An arginine on a loop of the target, flanked by a greasy patch of isoleucine, phenylalanine and leucine on neighbouring strands, marked the site chosen for a nanobody (VHH) against a YbjN domain-containing protein from Spirochaetota. All structures and effects on binding described here were inferred by computation, and none was observed experimentally.

Target sequence: MILKISKKMGLLLFTGAVLLMPLLNASAEGIEPVPNALEKIYMTMLQEEGYIPKLLEEHEGILFKYEGGSYIIRVSENDPETFFVLYPAFWPIESEVERVKVYSKLDYVNYNVSVAKFFISKDSVSGSVELYIANPNNIKPVFNRIMKSIQKGTAMFINAMKE

Starting nanobody: QVQLVESGGGSVQPGESLRLSCQASGRFSLLEQMAWYRQAPGKQRELVARIFLGGNIIYGDSAWGRFTISRDNTRNTVYLQMTSLNVEDTAVYYCNGRPILLWRDDSNDDYWGRGTQVTVSS

Backbone model:
Amino acid sequence: MILKISKKMGLLLFTGAVLLMPLLNASAEGIEPVPNALEKIYMTMLQEEGYIPKLLEEHEGILFKYEGGSYIIRVSENDPETFFVLYPAFWPIESEVERVKVYSKLDYVNYNVSVAKFFISKDSVSGSVELYIANPNNIKPVFNRIMKSIQKGTAMFINAMKE
Amino acid sequence: QVQLVESGGGSVQPGESLRLSCQASGRFSLLEQMAWYRQAPGKQRELVARIFLGGNIIYGDSAWGRFTISRDNTRNTVYLQMTSLNVEDTAVYYCNGRPILLWRDDSNDDYWGRGTQVTVSS
Repeated sequence: MILKISKKMGLLLFTGAVLLMPLLNASAEGIEPVPNALEKIYMTMLQEEGYIPKLLEEHEGILFKYEGGSYIIRVSENDPETFFVLYPAFWPIESEVERVKVYSKLDYVNYNVSVAKFFISKDSVSGSVELYIANPNNIKPVFNRIMKSIQKGTAMFINAMKE
Repeated sequence: QVQLVESGGGSVQPGESLRLSCQASGRFSLLEQMAWYRQAPGKQRELVARIFLGGNIIYGDSAWGRFTISRDNTRNTVYLQMTSLNVEDTAVYYCNGRPILLWRDDSNDDYWGRGTQVTVSS
């Protein structure tokens, strides 16, 4: 995990034969991605809430763990008022018979869970929260409720599949 | 575009082991699922093993009990440890990757490597 901010990028502390230019011109090896303004907001919020977030390359999102699962916050600079977190593929679907059962249980879950939604994507079930928030800095006060909504729906789905 | 490159194939005798590797590179190379498939001459391609980003694993019938799939997300690499190989395991082994569907678009095709040959013969 790369949590430390890389300082002294200017010049510097190079050890190789090449003294020059930021070691890194076309190379990103050893250089962690630099967050944009929106990514900084979500990275900071996650860190303050006690998560260990990882910024993905090329502004593809922010990966973090919660209660044993892997989650991704998608960040779009073109749409800064949309907050999106995904819990991808937590339940594999292994047959068409199972898919039919999953479909009916998802209807039950989506009716009974606030905010989060659950859906089939290809051959698995995923959960997500996607909402508008006019000021991204205000996601922090509701973030724990968002994550608990996904957790509640996940547990409800798993229990429903036991029937 | 994600590129998958397999390595570790080769020729071995029955009872021996091999370890295959597949590295993903390129934009969006952190994949929701990575898998090994194989295709023996004259047969259909079949799933050997699949591993999800969160660590869940599905094994195909031919791999159960003998093969182990694992994943290193920091290197975007998936491995297949194959043990107790027999002649029926002779095939081209393909790496497969499924993208994370963070956007609701139809561009959700799997990525495939070129394959690596495994030959088991005495």

Residues were numbered sequentially along each chain, without an antibody scheme. In the starting model, the nanobody's CDR3 lay across target Ile72, Arg74, Phe84 and Leu86, its CDR1 approached target Leu56, Glu58 and Glu60, and its CDR2 rested on target Ala89, Pro92 and Glu94. Every replacement was made in the nanobody, and each mutant was compared with the baseline, the best design up to that point.

L102Q, in CDR3, was predicted to impair binding. Nanobody Leu102 had nestled against target Arg74, Phe84 and Leu86, whereas the glutamine mutant could not be placed on the target with confidence. A polar amide was probably a poor substitute on this largely hydrophobic surface, although without a reliable pose that remained tentative.

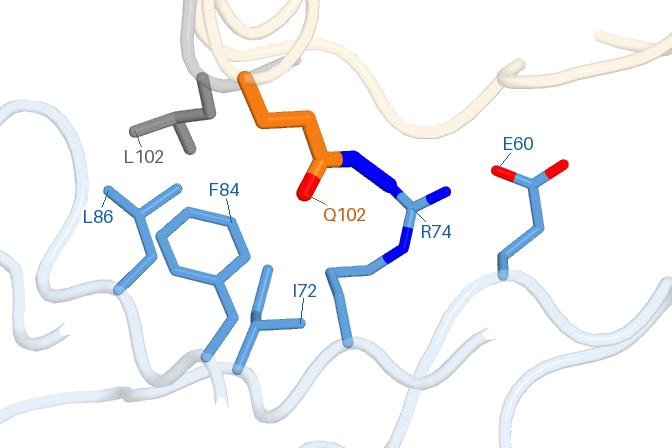
L102Q near target Ile72, Arg74, Phe84 and Leu86, with the old side chain in gray, the new one in orange and target residues in blue. Dashes in these pictures mark polar contacts in a single prediction; a bond that most other predictions lack is treated as absent in the text.

L101D, one position earlier, was predicted to be helpful and became the baseline. Leucine and aspartate both only grazed target Leu86 and Ser121, and nanobody Asp110 lost its salt bridge to target Lys122. The contacts did not explain the gain.

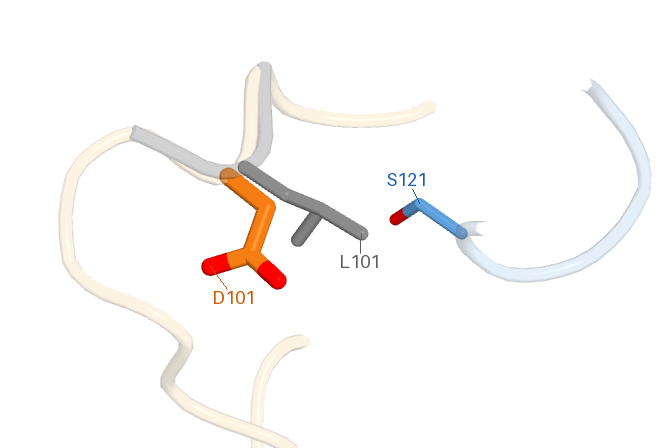
L101D beside target Ser121.

F28Y+L102F was predicted to be harmful. In CDR1, Tyr28 reproduced the phenylalanine's packing and backbone hydrogen bond with target Glu60. In CDR3, Phe102 kept the leucine's contacts with target Ile72, Arg74 and Leu86 and also reached Phe84, but the backbone hydrogen bond to Arg74 disappeared, and nanobody Trp103 left target Ser76. The larger ring may have unseated the loop, though neither replacement was tested alone.

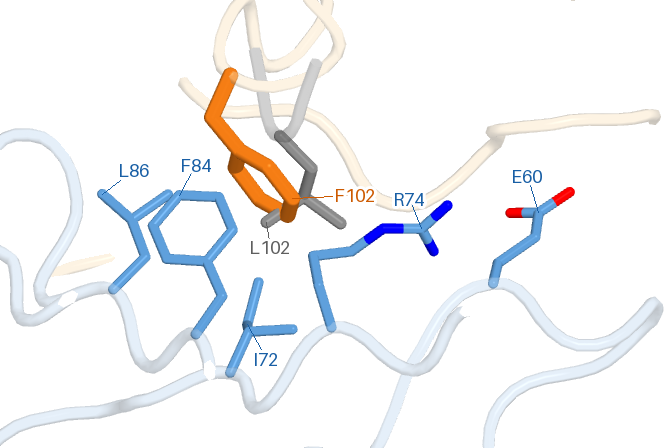
L102F among target Ile72, Arg74, Phe84 and Leu86.

F52Y+S107E was predicted to improve binding, and both replacements were carried forward. Tyr52, in CDR2, lay on target Ala89 and Pro92 just as phenylalanine had, while CDR3 position 107 made no lasting contact as serine or glutamate. Nanobody Glu32 lost its packing on target Ala89. With no new interaction to point to, the source of the benefit was unclear.

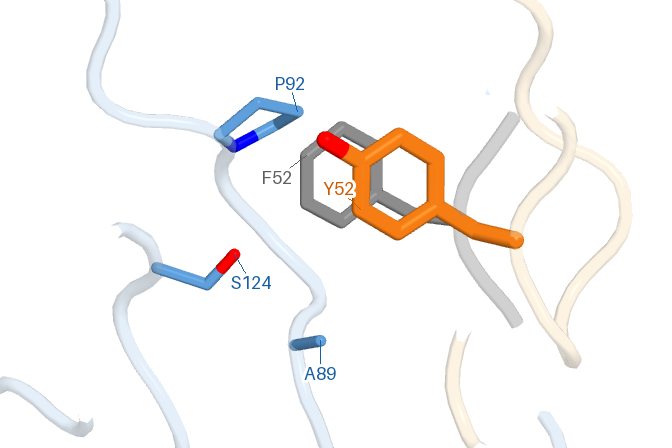
F52Y with target Ala89, Pro92 and Ser124.

D101P+R104P was predicted to be severely harmful. Where Asp101 had brushed target Leu86, proline pressed on target Ser121, and position 104 had no persistent partner before or after. The nanobody shifted: its Glu32 regained target Ala89, but its Leu102 left target Ile72 and its Trp103 left target Arg74 and Ser76. Proline restricts the backbone and lacks an amide hydrogen, so placing it on both sides of these residues may have distorted the loop.

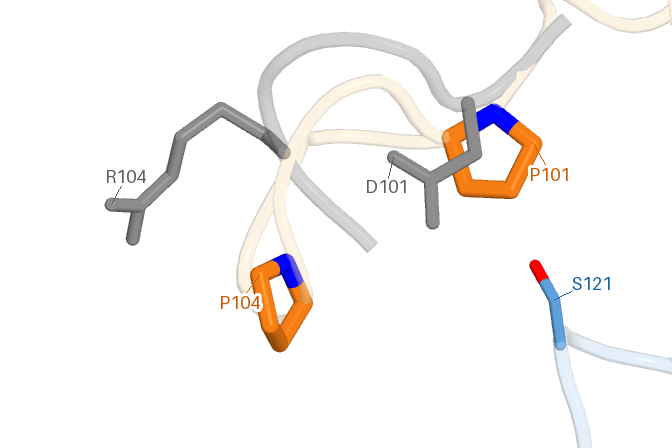
D101P+R104P near target Ser121.

For D101P+D105G, the prediction was also a large impairment of binding. Pro101 again exchanged the aspartate's marginal contact with target Leu86 for packing on Ser121, while neither aspartate nor glycine at 105 engaged the target. Nanobody Leu102 again lost target Ile72, and Trp103 lost target Ser76. The recurring losses cast suspicion on the shared proline.

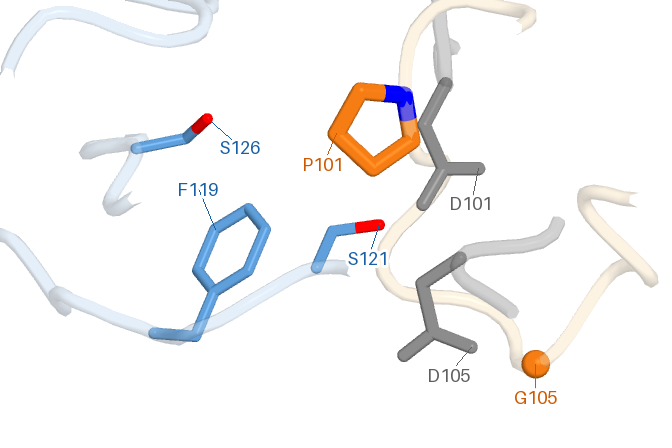
D101P+D105G with target Phe119, Ser121 and Ser126.

The CDR2 mutant Y52R+I58M was predicted to impair binding. Arg52 kept the tyrosine's contact with target Pro92 and hydrogen-bonded to Ser124, but gave up Ala89. Met58 held neither target Pro92 nor Glu94, both of which isoleucine had packed against. Elsewhere, nanobody Leu30 gained target Leu63 and nanobody Arg98 stopped packing on target Lys122. A flat ring and a branched side chain seemed to cover this loop better than two long, flexible ones.

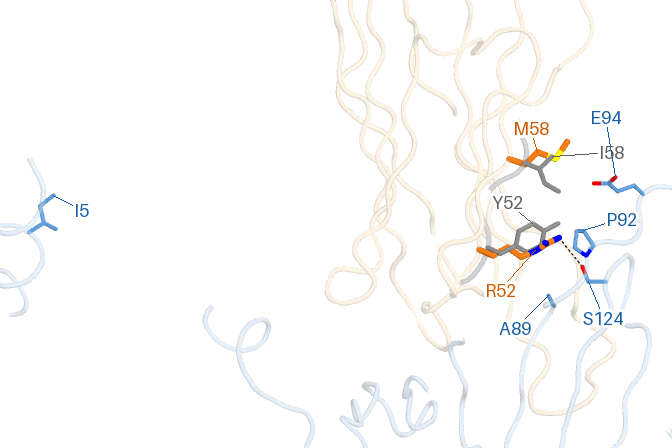
Y52R+I58M facing target Ala89, Pro92, Glu94 and Ser124.

N56E+D101N was predicted to be harmful. In CDR2, Asn56 had only skimmed target Phe90, whereas Glu56 packed on target Gly69 and Ser70 and hydrogen-bonded to the latter. Asn101 stayed as marginal as aspartate at target Leu86. The pose moved, bringing hydrogen bonds from nanobody Ser29 to target Glu57 and from nanobody Tyr52 to the backbone of target Ala89. However, nanobody Phe28 lost its hold on target Glu60, and nanobody Leu30 slid from target Leu56 onto Glu60. The new polar contacts apparently did not make up for displacing CDR1.

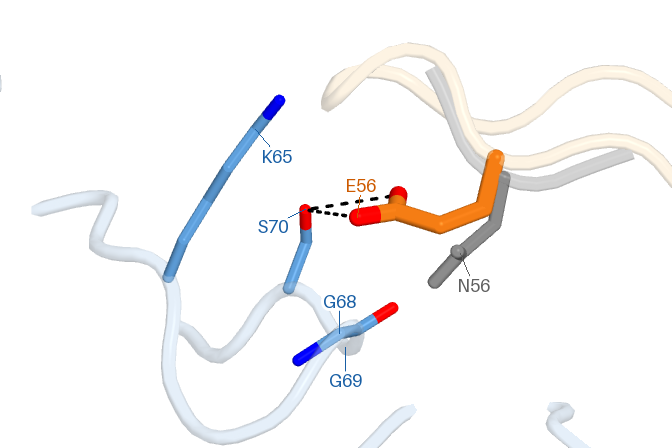
N56E near target Lys65, Gly68, Gly69 and Ser70, with the old nanobody laid onto the new pose.

Binding was predicted to be impaired by I58V+D101E. The smaller Val58 preserved isoleucine's contacts with target Pro92 and Glu94. Glu101, longer than the aspartate that had grazed target Leu86, formed a salt bridge with target Lys122, but nanobody Leu102 lost target Phe84. Poorer hydrophobic packing may have outweighed the added ion pair, though the two replacements could not be separated.

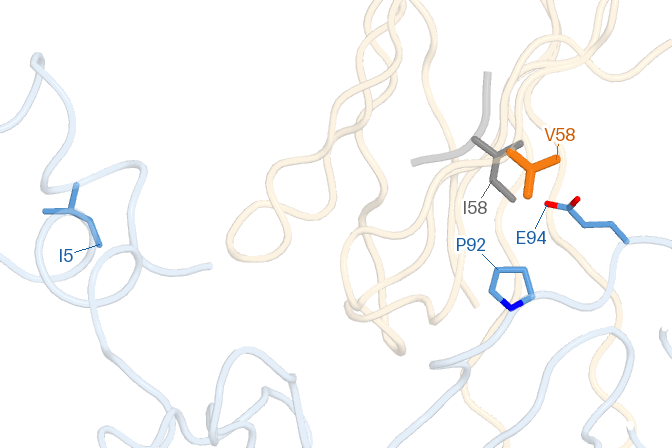
I58V against target Pro92 and Glu94.

L102R+D105G was predicted to impair binding greatly. Arg102 abandoned the leucine's packing on target Ile72, Arg74 and Leu86, along with the backbone hydrogen bond. It lay instead on target Phe84 and Phe119, pairing with Glu130 but approaching the like-charged Lys117. Position 105 remained out of contact. In the shifted pose, nanobody Trp103 lost target Ser76 while nanobody Glu32 touched target Ala89. A long cation seemed unsuited to a hydrophobic seat bordered by an arginine.

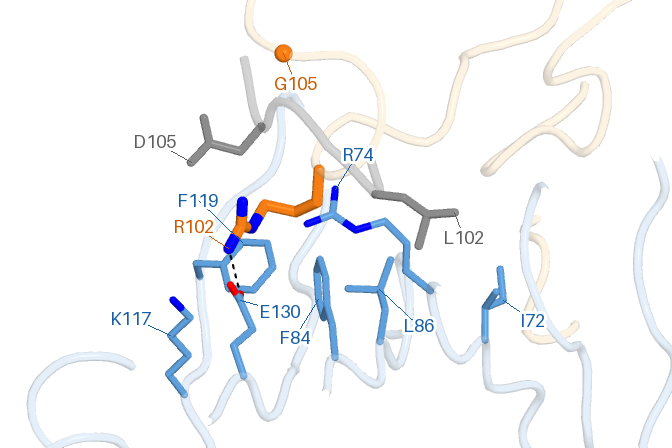
L102R+D105G with target Ile72, Arg74, Phe84, Leu86, Lys117, Phe119 and Glu130.

D101P on its own was predicted to be highly harmful. The proline merely brushed target Leu86 and Ser121, much as aspartate had brushed Leu86, yet the pose changed. Nanobody Leu102 lost target Phe84 and Leu86, and nanobody Phe28 lost its backbone hydrogen bond to target Glu60, although nanobody Glu32 gained target Ala89. This replacement alone thus sufficed for a large loss, plausibly because the backbone at 101 helped position Leu102.

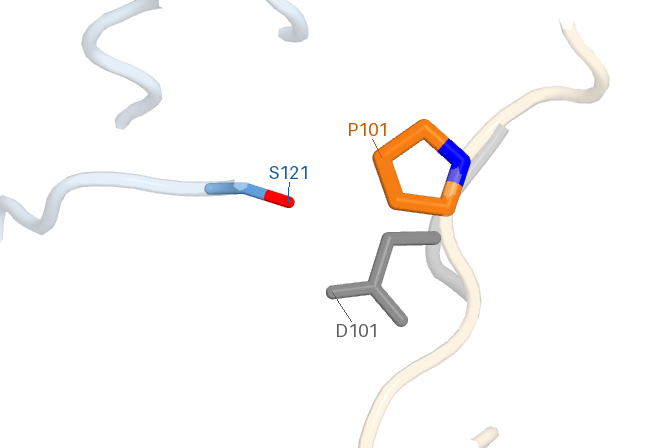
D101P beside target Ser121.

R27L+D101N was predicted to be harmless but no better, so the baseline stood. In CDR1, Leu27 packed on target Glu58, whereas arginine had only skirted Glu60, and Asn101 lost the aspartate's slight contact with target Leu86. Nanobody Arg50 gained a salt bridge to target Asp123, while the hydrogen bond from nanobody Phe28 to target Glu60 and the packing of nanobody Leu102 on target Phe84 were lost. These changes may have cancelled out.

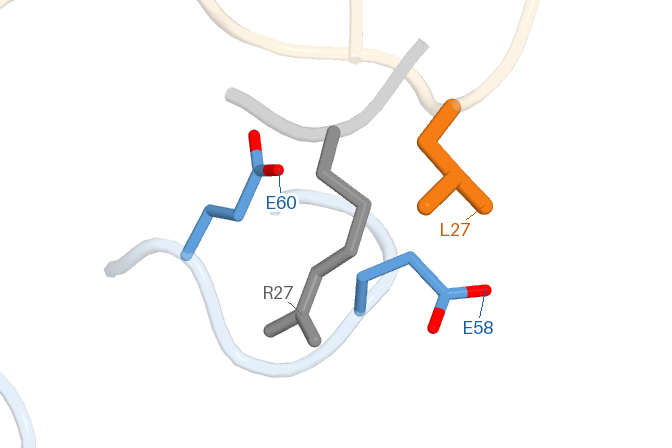
R27L next to target Glu58 and Glu60.

R27K+F28G was predicted to be helpful and gave a new baseline. Lys27 settled against target Glu58 and Glu60, improving on the arginine's glancing contact. Gly28 surrendered the phenylalanine's packing and backbone hydrogen bond with target Glu60, barely reaching it, while nanobody Glu32 gained target Pro88 and Ala89. Removing the ring may have freed CDR1 to bring a positive charge to the acidic loop, but neither replacement could be credited alone.

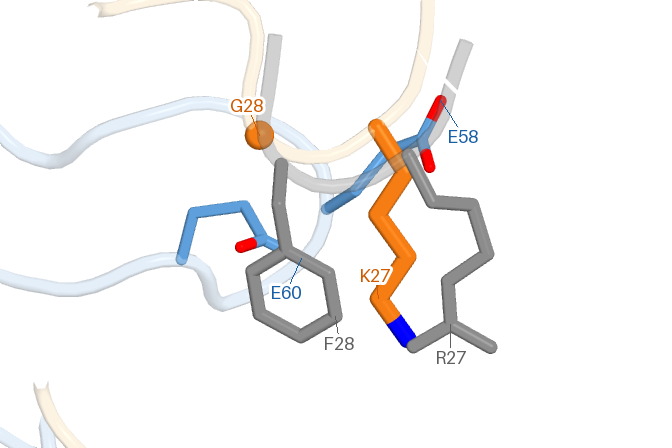
R27K+F28G at target Glu58 and Glu60.

K27R+G54N was predicted to improve binding and was adopted. The restored Arg27 kept the lysine's packing on target Glu58 and Glu60 and formed salt bridges with both. In CDR2, where Gly54 had made no stable contact, asparagine packed on target Ser70, Tyr87 and Phe90 and hydrogen-bonded to the backbone of Ser70 and Pro88. Nanobody Glu32 lost target Pro88. Either replacement could have helped, since a guanidinium group can bridge carboxylates and a small amide can satisfy exposed backbone groups.

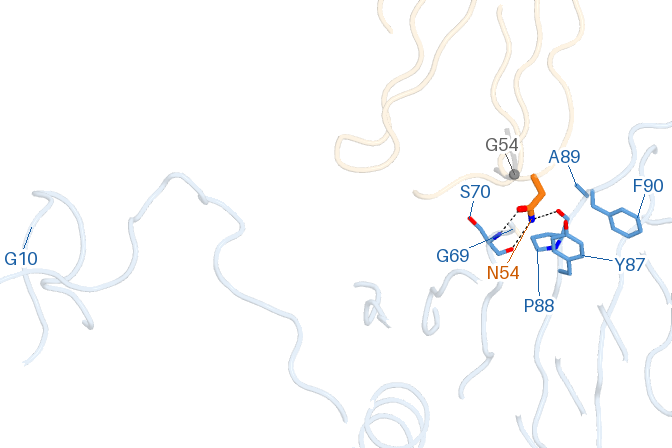
G54N among target Ser70, Tyr87, Pro88 and Phe90.

A large impairment of binding was predicted for L30V+L102H. The shorter Val30, in CDR1, kept target Leu56 but no longer reached Leu63. His102 only grazed target Arg74, forfeiting the leucine's packing on Ile72, Arg74 and Leu86 and its backbone hydrogen bond. As the pose shifted, nanobody Trp103 swung from target Arg74 and Ser76 to Phe84, Phe119 and Glu130, and nanobody Arg27 stopped packing on target Glu60. The polar ring probably failed to hold CDR3 in place, though the valine may have contributed.

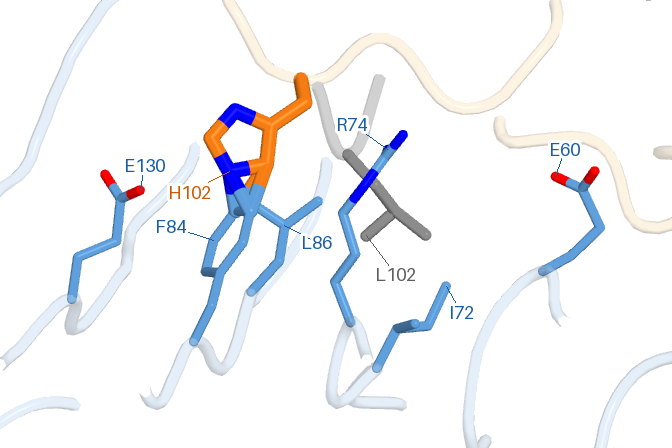
L102H near target Ile72, Arg74, Phe84 and Leu86.

N56G+L102P was predicted to be harmful. Gly56 lost the asparagine's faint contact with target Pro92, although nanobody Gly55 gained a backbone hydrogen bond with target Ala89. Pro102 retained only a trace of contact with target Leu86, losing the leucine's packing on Ile72 and Arg74 and the hydrogen bond to Arg74. Proline was probably too short and constrained to fill the seat.

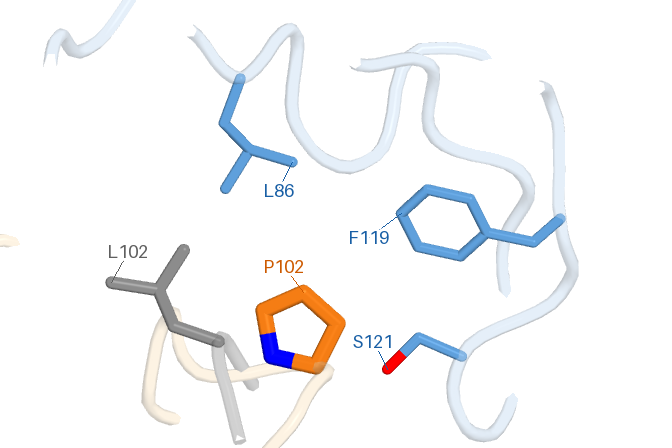
L102P with target Leu86, Phe119 and Ser121, the old nanobody laid onto the new pose.

The best design overall carried F28G+F52Y+G54N+L101D+S107E, with position 27 returned to arginine. It was predicted to bind far better than the starting nanobody, and its interface was modelled with confidence.

Final nanobody: QVQLVESGGGSVQPGESLRLSCQASGRGSLLEQMAWYRQAPGKQRELVARIYLNGNIIYGDSAWGRFTISRDNTRNTVYLQMTSLNVEDTAVYYCNGRPIDLWRDDENDDYWGRGTQVTVSS

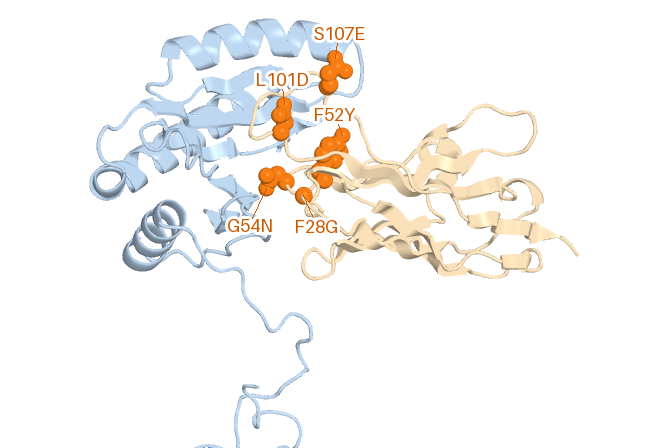
The whole final complex, with the target in pale blue, the nanobody in pale orange and side chains that differ from the start as orange spheres.

Taken together, the predictions favored a CDR3 centred on a medium-sized aliphatic side chain, Leu102, packed on target Ile72, Arg74 and Leu86 with a backbone hydrogen bond to Arg74. Nanobody Ile100 and Trp103 extended this packing, and salt bridges from nanobody Arg98 and Arg104 to target Asp123 and Glu130 bordered it. In CDR1, the preferred combination was arginine at 27 against target Glu58 and Glu60, glycine at 28, and leucine at 30 on target Leu56 and Leu63. In CDR2, it was tyrosine at 52 and isoleucine at 58 over target Pro92, with asparagine at 54 bonding to the target backbone. Several of these preferences rested on paired replacements.

The predictions argued against proline at nanobody position 101, where aspartate was preferred to leucine, and against giving up Leu102, since every mutant with a polar, charged, aromatic or proline residue there fared worse, although only glutamine was tested alone. They also cautioned against adding hydrogen bonds or salt bridges at the expense of existing hydrophobic packing.